Editing a minibinder against a TerB family tellurite resistance protein

Target, a TerB family tellurite resistance protein from Bacilli: MKKLTTEQSFEYYLSSLCMLGMHTINLSDEEIEYEIFEELAIDYPAALSPYTRELLVDNDIIDRELSLLSKQLQTKLFELDGGILWKVKALRTTPEWKEVLRLSDEIKGLIHQQWTDEELDYLLGK

Starting binder: SSSEEILRKVEEYLTETQLEELKELLEAMEEVENPELREQLEEALEDLAEEVDQIEEEVKEAGFPPKVLKVKIRAAVSAFEVAAEELVEADQ

Co-folded model of the target and the binder:
């Protein structure tokens, strides 16, 4: 896999978190199939990888607490991936998915406590 | 030299490990023989120096705290390293 820059890694990380949240329950079946079970399924192994988490910690973009929560999110996604709950109805209704969605929202909330929207835009090259 | 200028500009923002990695890459760049690749590497160094100056101005103008400056410069160095490593590998 081609080496990503710090900015690319951070964009990938944040984008993957933004696909997940309690808002996901309210998406259409087609949107959930595409965004979660196709796009996120491809993206999250890299976006939440040990490589990405360590890179972001080493560059002071996230702290150790955020890195640990992100590892927990990756683990929970891995446990669901391709299993009996890897489907739209389960995403909307099961406690396993509710925890994944809540954890993603928690991680995003902590990122926005550390960085203002203007700072995030600047760090992402926008 | 351009390499010494970059080190001076960025060293205060980098960790010891990050600075060591940058120094190793700059040394590897000195081994590149292909003249077109050497020209591209020198241009990349000049672009990084200008980008560091620009980041310092942008952070000052925006009033962002020092942590934003440090992170943004580290990101610029990382982007330079990715590009320069590809050019060094192309010479091999």

All structures and shifts in binding described here were computed, and none was measured.

1. Phe64→Ser changed a binder loop residue whose ring lay against the target's Glu118, Glu119 and Tyr122. In the prediction, the edit appeared highly detrimental to binding, and the starting design remained the reference. No reliable pose emerged for the variant. Serine is probably too small and polar to replace a ring that covered a tyrosine and the stems of the neighbouring glutamates.

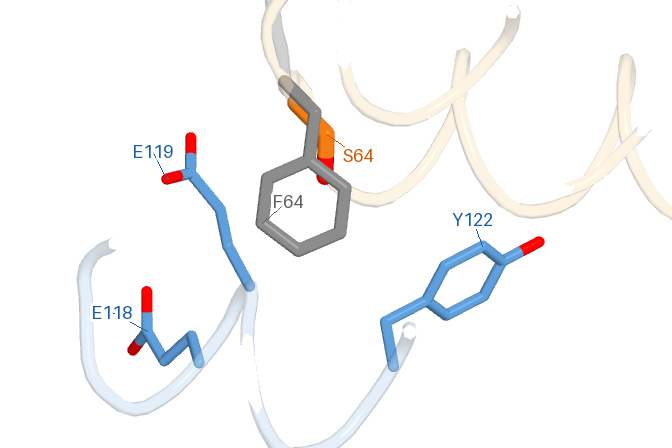
Phe64→Ser beside target Glu118, Glu119 and Tyr122, with the old side chain gray, the new one orange and the target's residues blue. In every panel, a dashed line is a polar contact in that particular model; the description keeps to bonds found in a majority of the models.

2. Val68→Lys altered a site in the binder's fourth helix, nestled among the target's Trp115, Glu119 and Tyr122. It was predicted to render the binder far less potent at binding and was dropped. The complex could not be modelled with confidence. Burying a long, charged side chain between aromatic rings likely cost more than pairing with target Glu119 could repay.

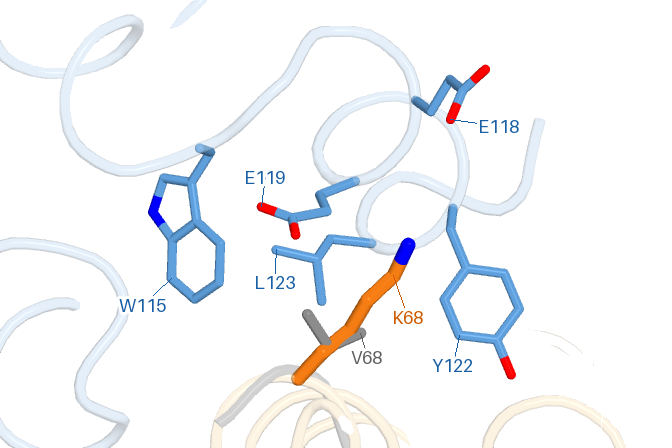
Val68→Lys, laid onto the earlier design's pose, with target Trp115, Glu118, Glu119, Tyr122 and Leu123.

3. Phe64→Val and Val68→Tyr revisited both sites, together with Ser78→Leu in the fourth helix, where the serine hydrogen-bonded to the side chain and backbone of target Thr6. Grafting these onto the reference greatly loosened its predicted grip, so none was kept. The binder's placement became uncertain. A lost ring, crowding and lost hydrogen bonds were all plausible causes, which this step could not separate.

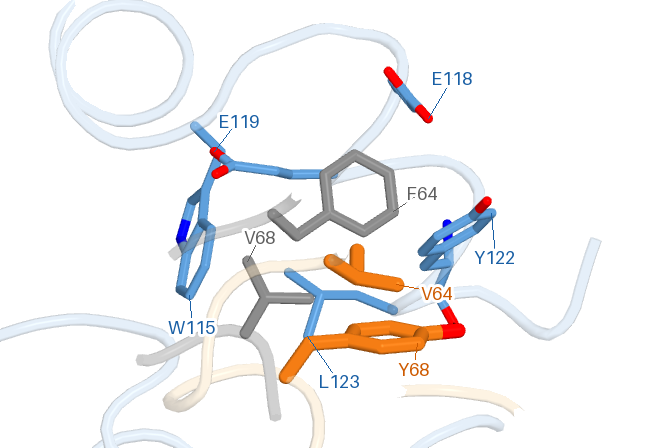
Val68→Tyr and Phe64→Val with target Trp115, Glu118, Glu119, Tyr122 and Leu123.

4. Glu58→Trp, Phe64→Tyr and Lys70→Tyr were evaluated together. The binder's Glu58, in the third helix, hydrogen-bonded to target Tyr122 and, like Phe64, leaned on it, while its Lys70, in the fourth, formed a salt bridge with target Asp60. This binder was predicted to bind far more weakly than the reference and was set aside. Without a trustworthy pose, the contacts offered no explanation, and no single edit could be blamed.

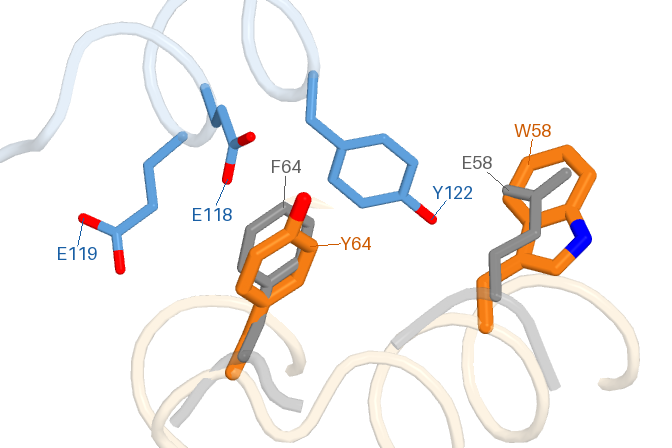
Phe64→Tyr and Glu58→Trp with target Glu118, Glu119 and Tyr122.

5. Phe64→Lys replaced the loop's ring, while Lys70→Arg and Arg74→Lys exchanged the fourth-helix residues paired with target Asp60. The binder's Arg74 also touched target Asn59 and hydrogen-bonded to the backbone of target Asp58. The sequence containing these edits was computed to bind much more loosely and was discarded. It had no well-defined pose. Since both helix edits preserved charge, the lost ring was the likeliest suspect, though it was not isolated.

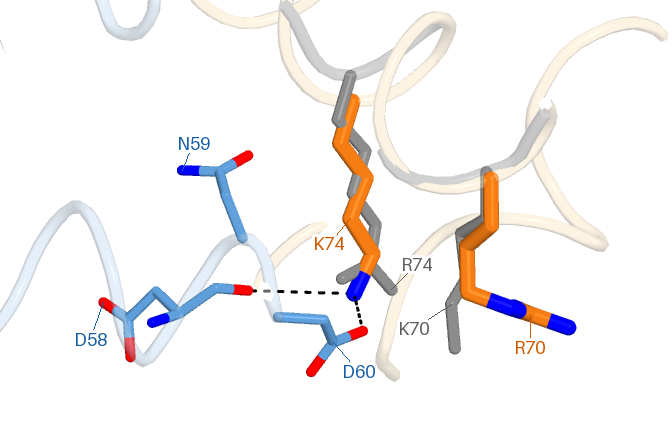
Arg74→Lys and Lys70→Arg with target Asp58, Asn59 and Asp60.

6. Glu86→Tyr, late in the binder's fourth helix, replaced an acid that paired with target Lys2. The edit appeared roughly inconsequential for predicted binding, and the reference stood. The tyrosine found no lasting partner. The salt bridge was probably worth little, as is common at the rim of an interface, where water competes for both charges.

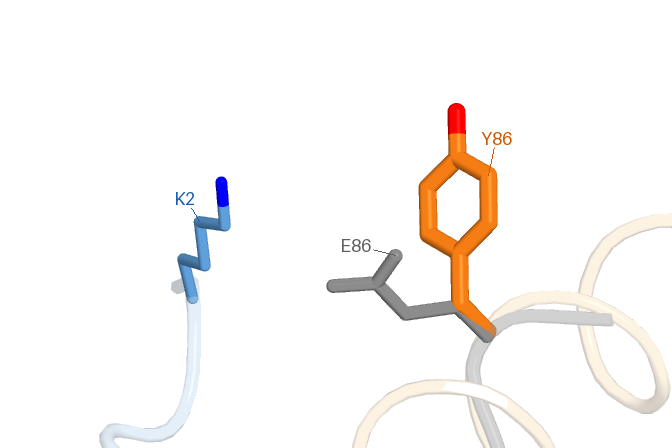
Glu86→Tyr with target Lys2.

7. Lys70→Ala shortened the binder lysine that reached target Asp60. As modelled, it rendered the binder neither appreciably more nor less potent at binding, and it was not adopted. The alanine made no persistent contact, and binder Arg74 lost its hydrogen bond to the backbone of target Asp58. The lysine seemed dispensable, perhaps because that arginine still balanced the charge of target Asp60.

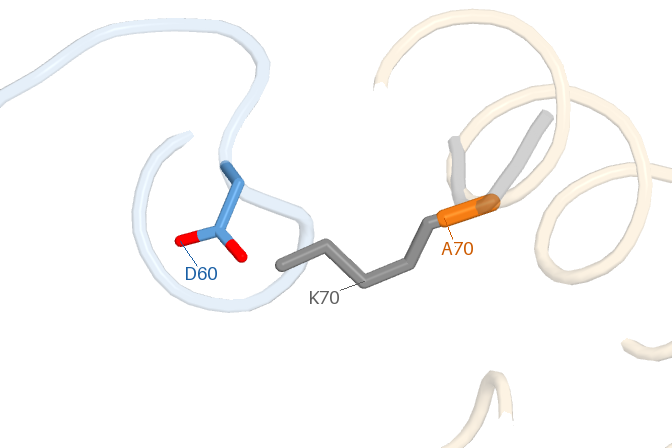
Lys70→Ala with target Asp60.

8. Lys67→Ile, Lys72→Asn and Ala79→Leu all fell in the binder's fourth helix. Lys67 lay along target Trp115 and hydrogen-bonded to the backbone of target Gln114. Lys72 paired with target Glu7 and held target Tyr122 through packing and a backbone hydrogen bond, whereas Ala79 only grazed target Thr5. Grafting the edits onto the reference sharply loosened its computed grip, and they were dropped. No dependable complex resulted. Losing the lysines' bonds to the target backbone may have mattered, but so may the added leucine.

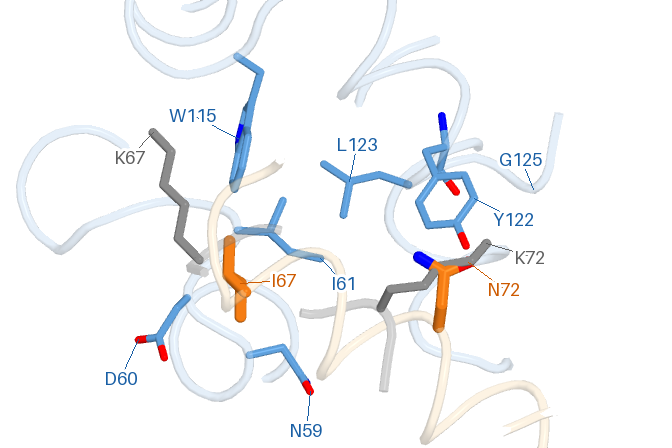
Lys67→Ile and Lys72→Asn with target Asn59, Asp60, Ile61, Trp115, Tyr122, Leu123 and Gly125.

9. Ser2→Asn, Arg74→Leu and Ser78→Asn were evaluated as a set. The binder's Ser2, in the first helix, had no regular target contact, its Arg74 engaged target Asp58, Asn59 and Asp60, and its Ser78 hydrogen-bonded to target Thr6. This binder was predicted to bind far more strongly and became the reference, with all three edits. Leu74 gave up the arginine's polar bonds but still rested on target Asn59. Asn78 kept the hydrogen bonds to target Thr6 and now packed against it, as did binder Ala75, while binder Gln18 moved its hydrogen bond from target Asn59 to the Asp58 backbone. A closer fit around the threonine and less charge to strip of water could both have helped, although the credit could not be divided.

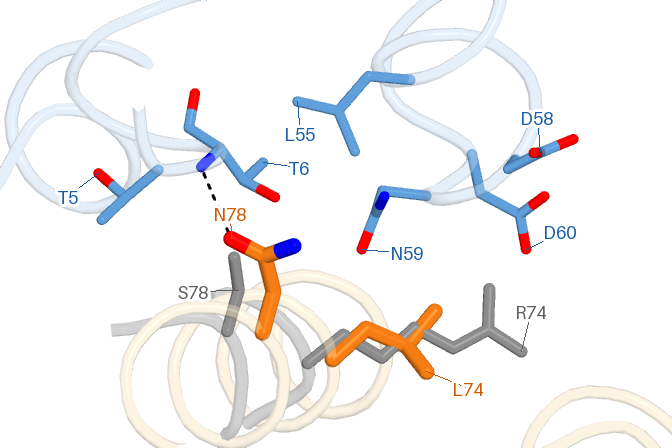
Ser78→Asn and Arg74→Leu with target Thr5, Thr6, Leu55, Asp58, Asn59 and Asp60.

10. Phe64→Lys, now alone, replaced the binder ring that covered target Glu118, Glu119 and Tyr122. The sequence containing it bound far more loosely in the prediction and was not kept. The lysine touched only target Tyr122, while binder Glu58 lost its packing on that tyrosine and binder Val68 its packing on target Trp115. Despite the nearby acids, a positive charge seemed a poor substitute for a ring that also steadied its neighbours.

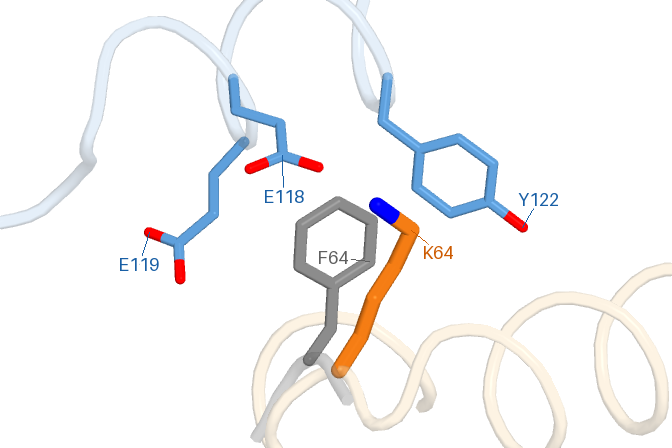
Phe64→Lys with target Glu118, Glu119 and Tyr122.

11. Val68→Phe enlarged the binder side chain seated among target Trp115, Glu119 and Tyr122. It was predicted to render the binder much less potent at binding, so valine stayed. The phenylalanine retained those partners and added target Leu123, and binder Ala75 gained contact with target Glu7. The contacts therefore did not explain the loss. Possibly the site was too tight to accept a large side chain without strain, which would also fit the earlier lysine.

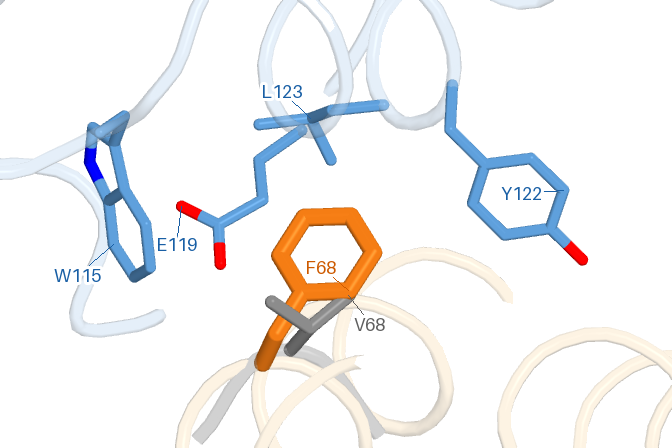
Val68→Phe with target Trp115, Glu119, Tyr122 and Leu123.

12. Leu74→Tyr, Asn78→Leu and Val82→Glu ran along one face of the binder's fourth helix, where the leucine met target Asn59, the asparagine target Thr6, and the valine target Lys3 and Thr5. Grafting them onto the reference loosened its modelled grip, and they were left out. Tyr74 touched target Asp58 and Asn59, and Glu82 hydrogen-bonded to the backbone of target Lys3, but Leu78 merely brushed the surface. Binder Glu85 also lost its salt bridge to target Lys3. The missing hydrogen bonds to target Thr6 were one plausible cause among several.

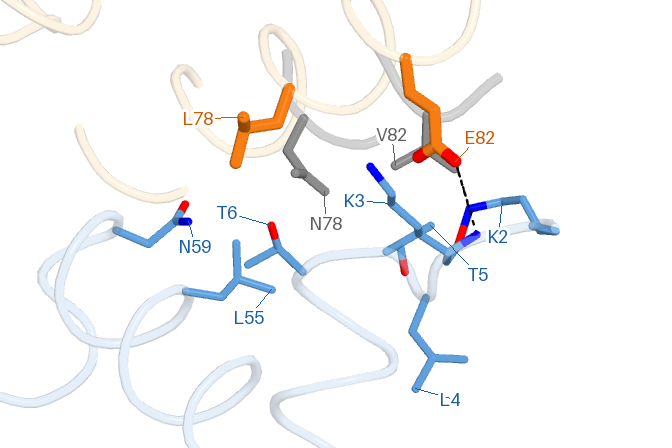
Asn78→Leu and Val82→Glu with target Lys2, Lys3, Leu4, Thr5, Thr6, Leu55 and Asn59.

13. Leu74→Asn was evaluated alone, placing an amide where the binder's leucine rested on target Asn59. This binder was expected to bind more weakly than the reference, which was retained. The new asparagine hardly reached its target counterpart and made no hydrogen bond to it. Although that target residue is polar, it seemed better served by a nonpolar surface lying against it.

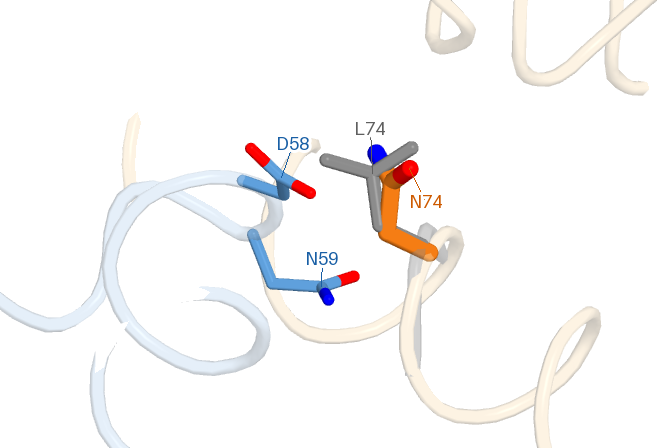
Leu74→Asn with target Asp58 and Asn59.

14. Glu58→Ile changed the third-helix binder residue that both leaned on and hydrogen-bonded to target Tyr122. The sequence containing it was predicted to bind more loosely and was set aside. Isoleucine still touched the tyrosine but could not hydrogen-bond. Binder Val59 lost contact with that ring, while binder Lys72 gained packing on target Leu123. The glutamate's polar tip probably helped hold the third helix against the tyrosine.

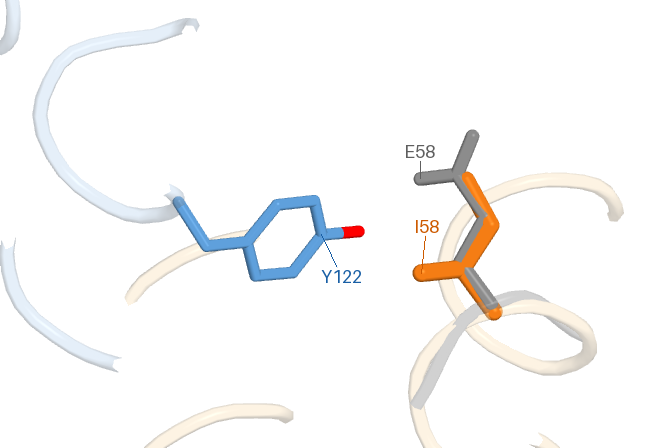
Glu58→Ile with target Tyr122.

15. Ile55→Met, Leu74→Arg and Asn78→Thr came together. The binder's Ile55, in the third helix, skimmed target Tyr122, while its Leu74 lay on target Asn59 and its Asn78 bonded to target Thr6. The combination appeared strongly detrimental to predicted binding and was dropped. Met55 remained marginal and Arg74 recovered its original contacts, but Thr78 scarcely reached the target. Farther along, binder Val82 let go of target Thr5, and binder Glu85 of target Lys3. Restoring the arginine's salt bridge apparently could not offset poorer seating of this end of the helix.

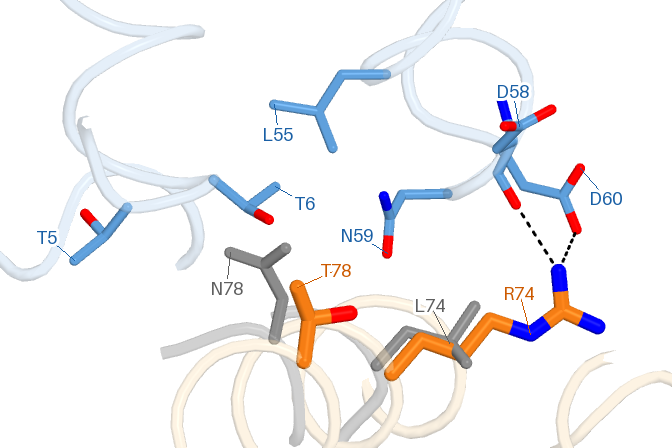
Asn78→Thr and Leu74→Arg with target Thr5, Thr6, Leu55, Asp58, Asn59 and Asp60.

16. Lys67→Ile, Lys70→Asn and Val71→Tyr altered the early turns of the binder's fourth helix. Lys67 engaged target Gln114 and Trp115, Lys70 paired with target Asp60, and Val71 sat among target Asp60, Ile61, Trp115 and Leu123. The edits were computed to render the binder far less potent at binding, and none was kept. No convincing pose was found. Tyrosine may have overfilled the valine's largely hydrophobic niche, though the lysine edits could also have contributed.

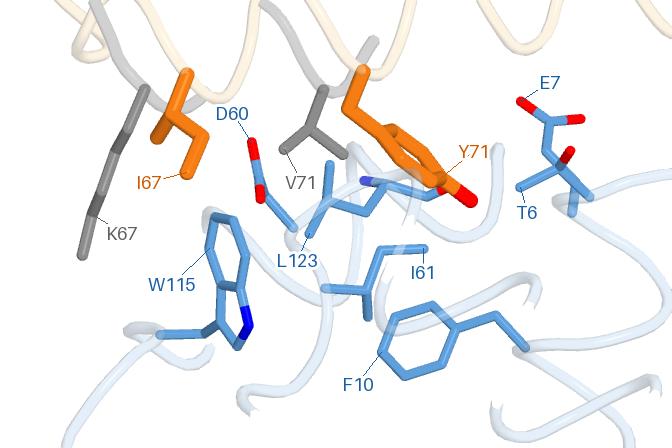
Val71→Tyr and Lys67→Ile with target Thr6, Glu7, Phe10, Asp60, Ile61, Trp115 and Leu123.

17. Phe64→Tyr added a hydroxyl to the binder ring lying over target Glu118, Glu119 and Tyr122. Grafting it onto the reference left the predicted grip essentially unchanged, and phenylalanine stayed. The tyrosine kept contact with target Glu119 and Tyr122, though not Glu118. An aromatic ring thus seemed to be what mattered, which pointed to the other edits in step 4, although the reference had since changed.

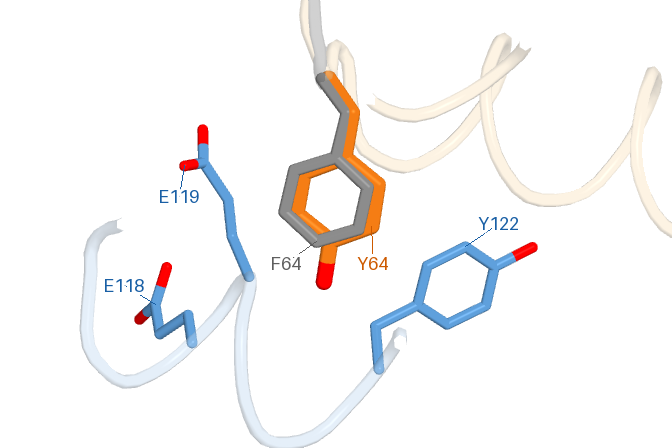
Phe64→Tyr with target Glu118, Glu119 and Tyr122.

18. Ala75→Leu was evaluated in the middle of the binder's fourth helix, where the alanine touched only target Thr6. This binder was predicted to bind more strongly and became the reference. The leucine spanned target Thr6, Glu7 and Leu123, and binder Lys72 gained both packing against target Leu123 and a hydrogen bond to its backbone. The larger side chain likely filled spare room between the target's N-terminal and C-terminal helices.

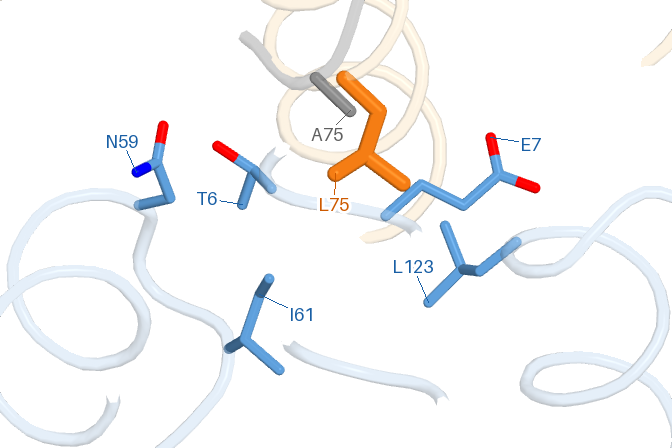
Ala75→Leu with target Thr6, Glu7, Asn59, Ile61 and Leu123.

19. Pro65→Ser changed a binder loop residue resting on target Glu119. The sequence containing it bound with about the same predicted tightness and was not carried forward. The serine's backbone hydrogen-bonded to that glutamate. Binder Lys67 shifted its hydrogen bond from the backbone of target Gln114 to that of Asp60, and binder Lys72 lost its bond to target Leu123. Gains and losses presumably cancelled.

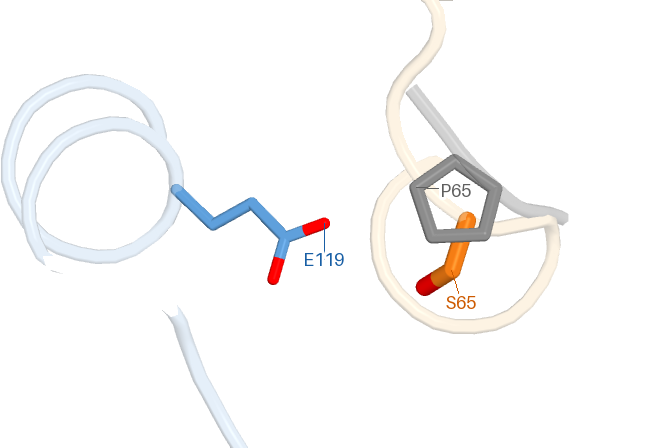
Pro65→Ser with target Glu119.

The best design was the reference from step 18, carrying Ser2→Asn, Arg74→Leu, Ala75→Leu and Ser78→Asn. It was predicted to bind far better than the starting design, with a confidently modelled interface.

Final binder: SNSEEILRKVEEYLTETQLEELKELLEAMEEVENPELREQLEEALEDLAEEVDQIEEEVKEAGFPPKVLKVKILLAVNAFEVAAEELVEADQ

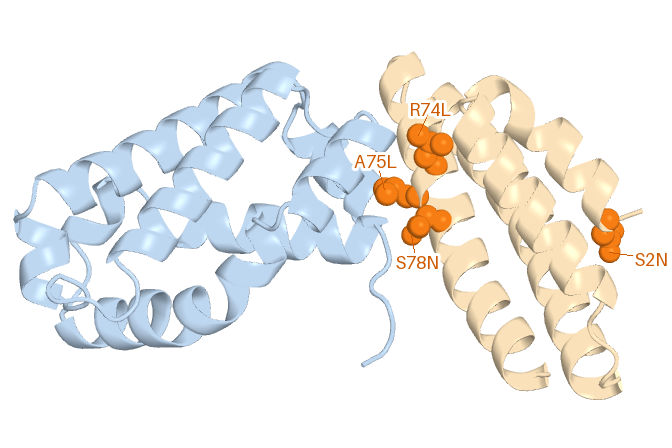
The whole final complex, with the target pale blue, the binder pale orange and the side chains that differ from the start as orange spheres.

The predictions favored a binder that fitted closely against the target's Trp115, Glu119, Tyr122 and Leu123. On the binder, that meant an aromatic ring at position 64, either phenylalanine or tyrosine, a compact valine at 68, and a glutamate at 58 to hydrogen-bond to target Tyr122. Leucine was preferred to alanine at 75, where it bridged target Thr6, Glu7 and Leu123. The binder's Val71 and its backbone-binding Lys67 and Lys72 also looked worth keeping, although they were only changed in combinations.

Farther along the fourth helix, the predictions favored leucine at 74 against target Asn59 and, on evidence from combined edits alone, a hydrogen-bonding asparagine at 78 against target Thr6. The salt bridges from binder Lys70 and Glu86 could each be given up at little predicted cost. The choices to avoid were serine or lysine at 64, lysine or phenylalanine at 68, isoleucine at 58 and asparagine at 74. Added bulk was favored only where the target seemed to leave room for it.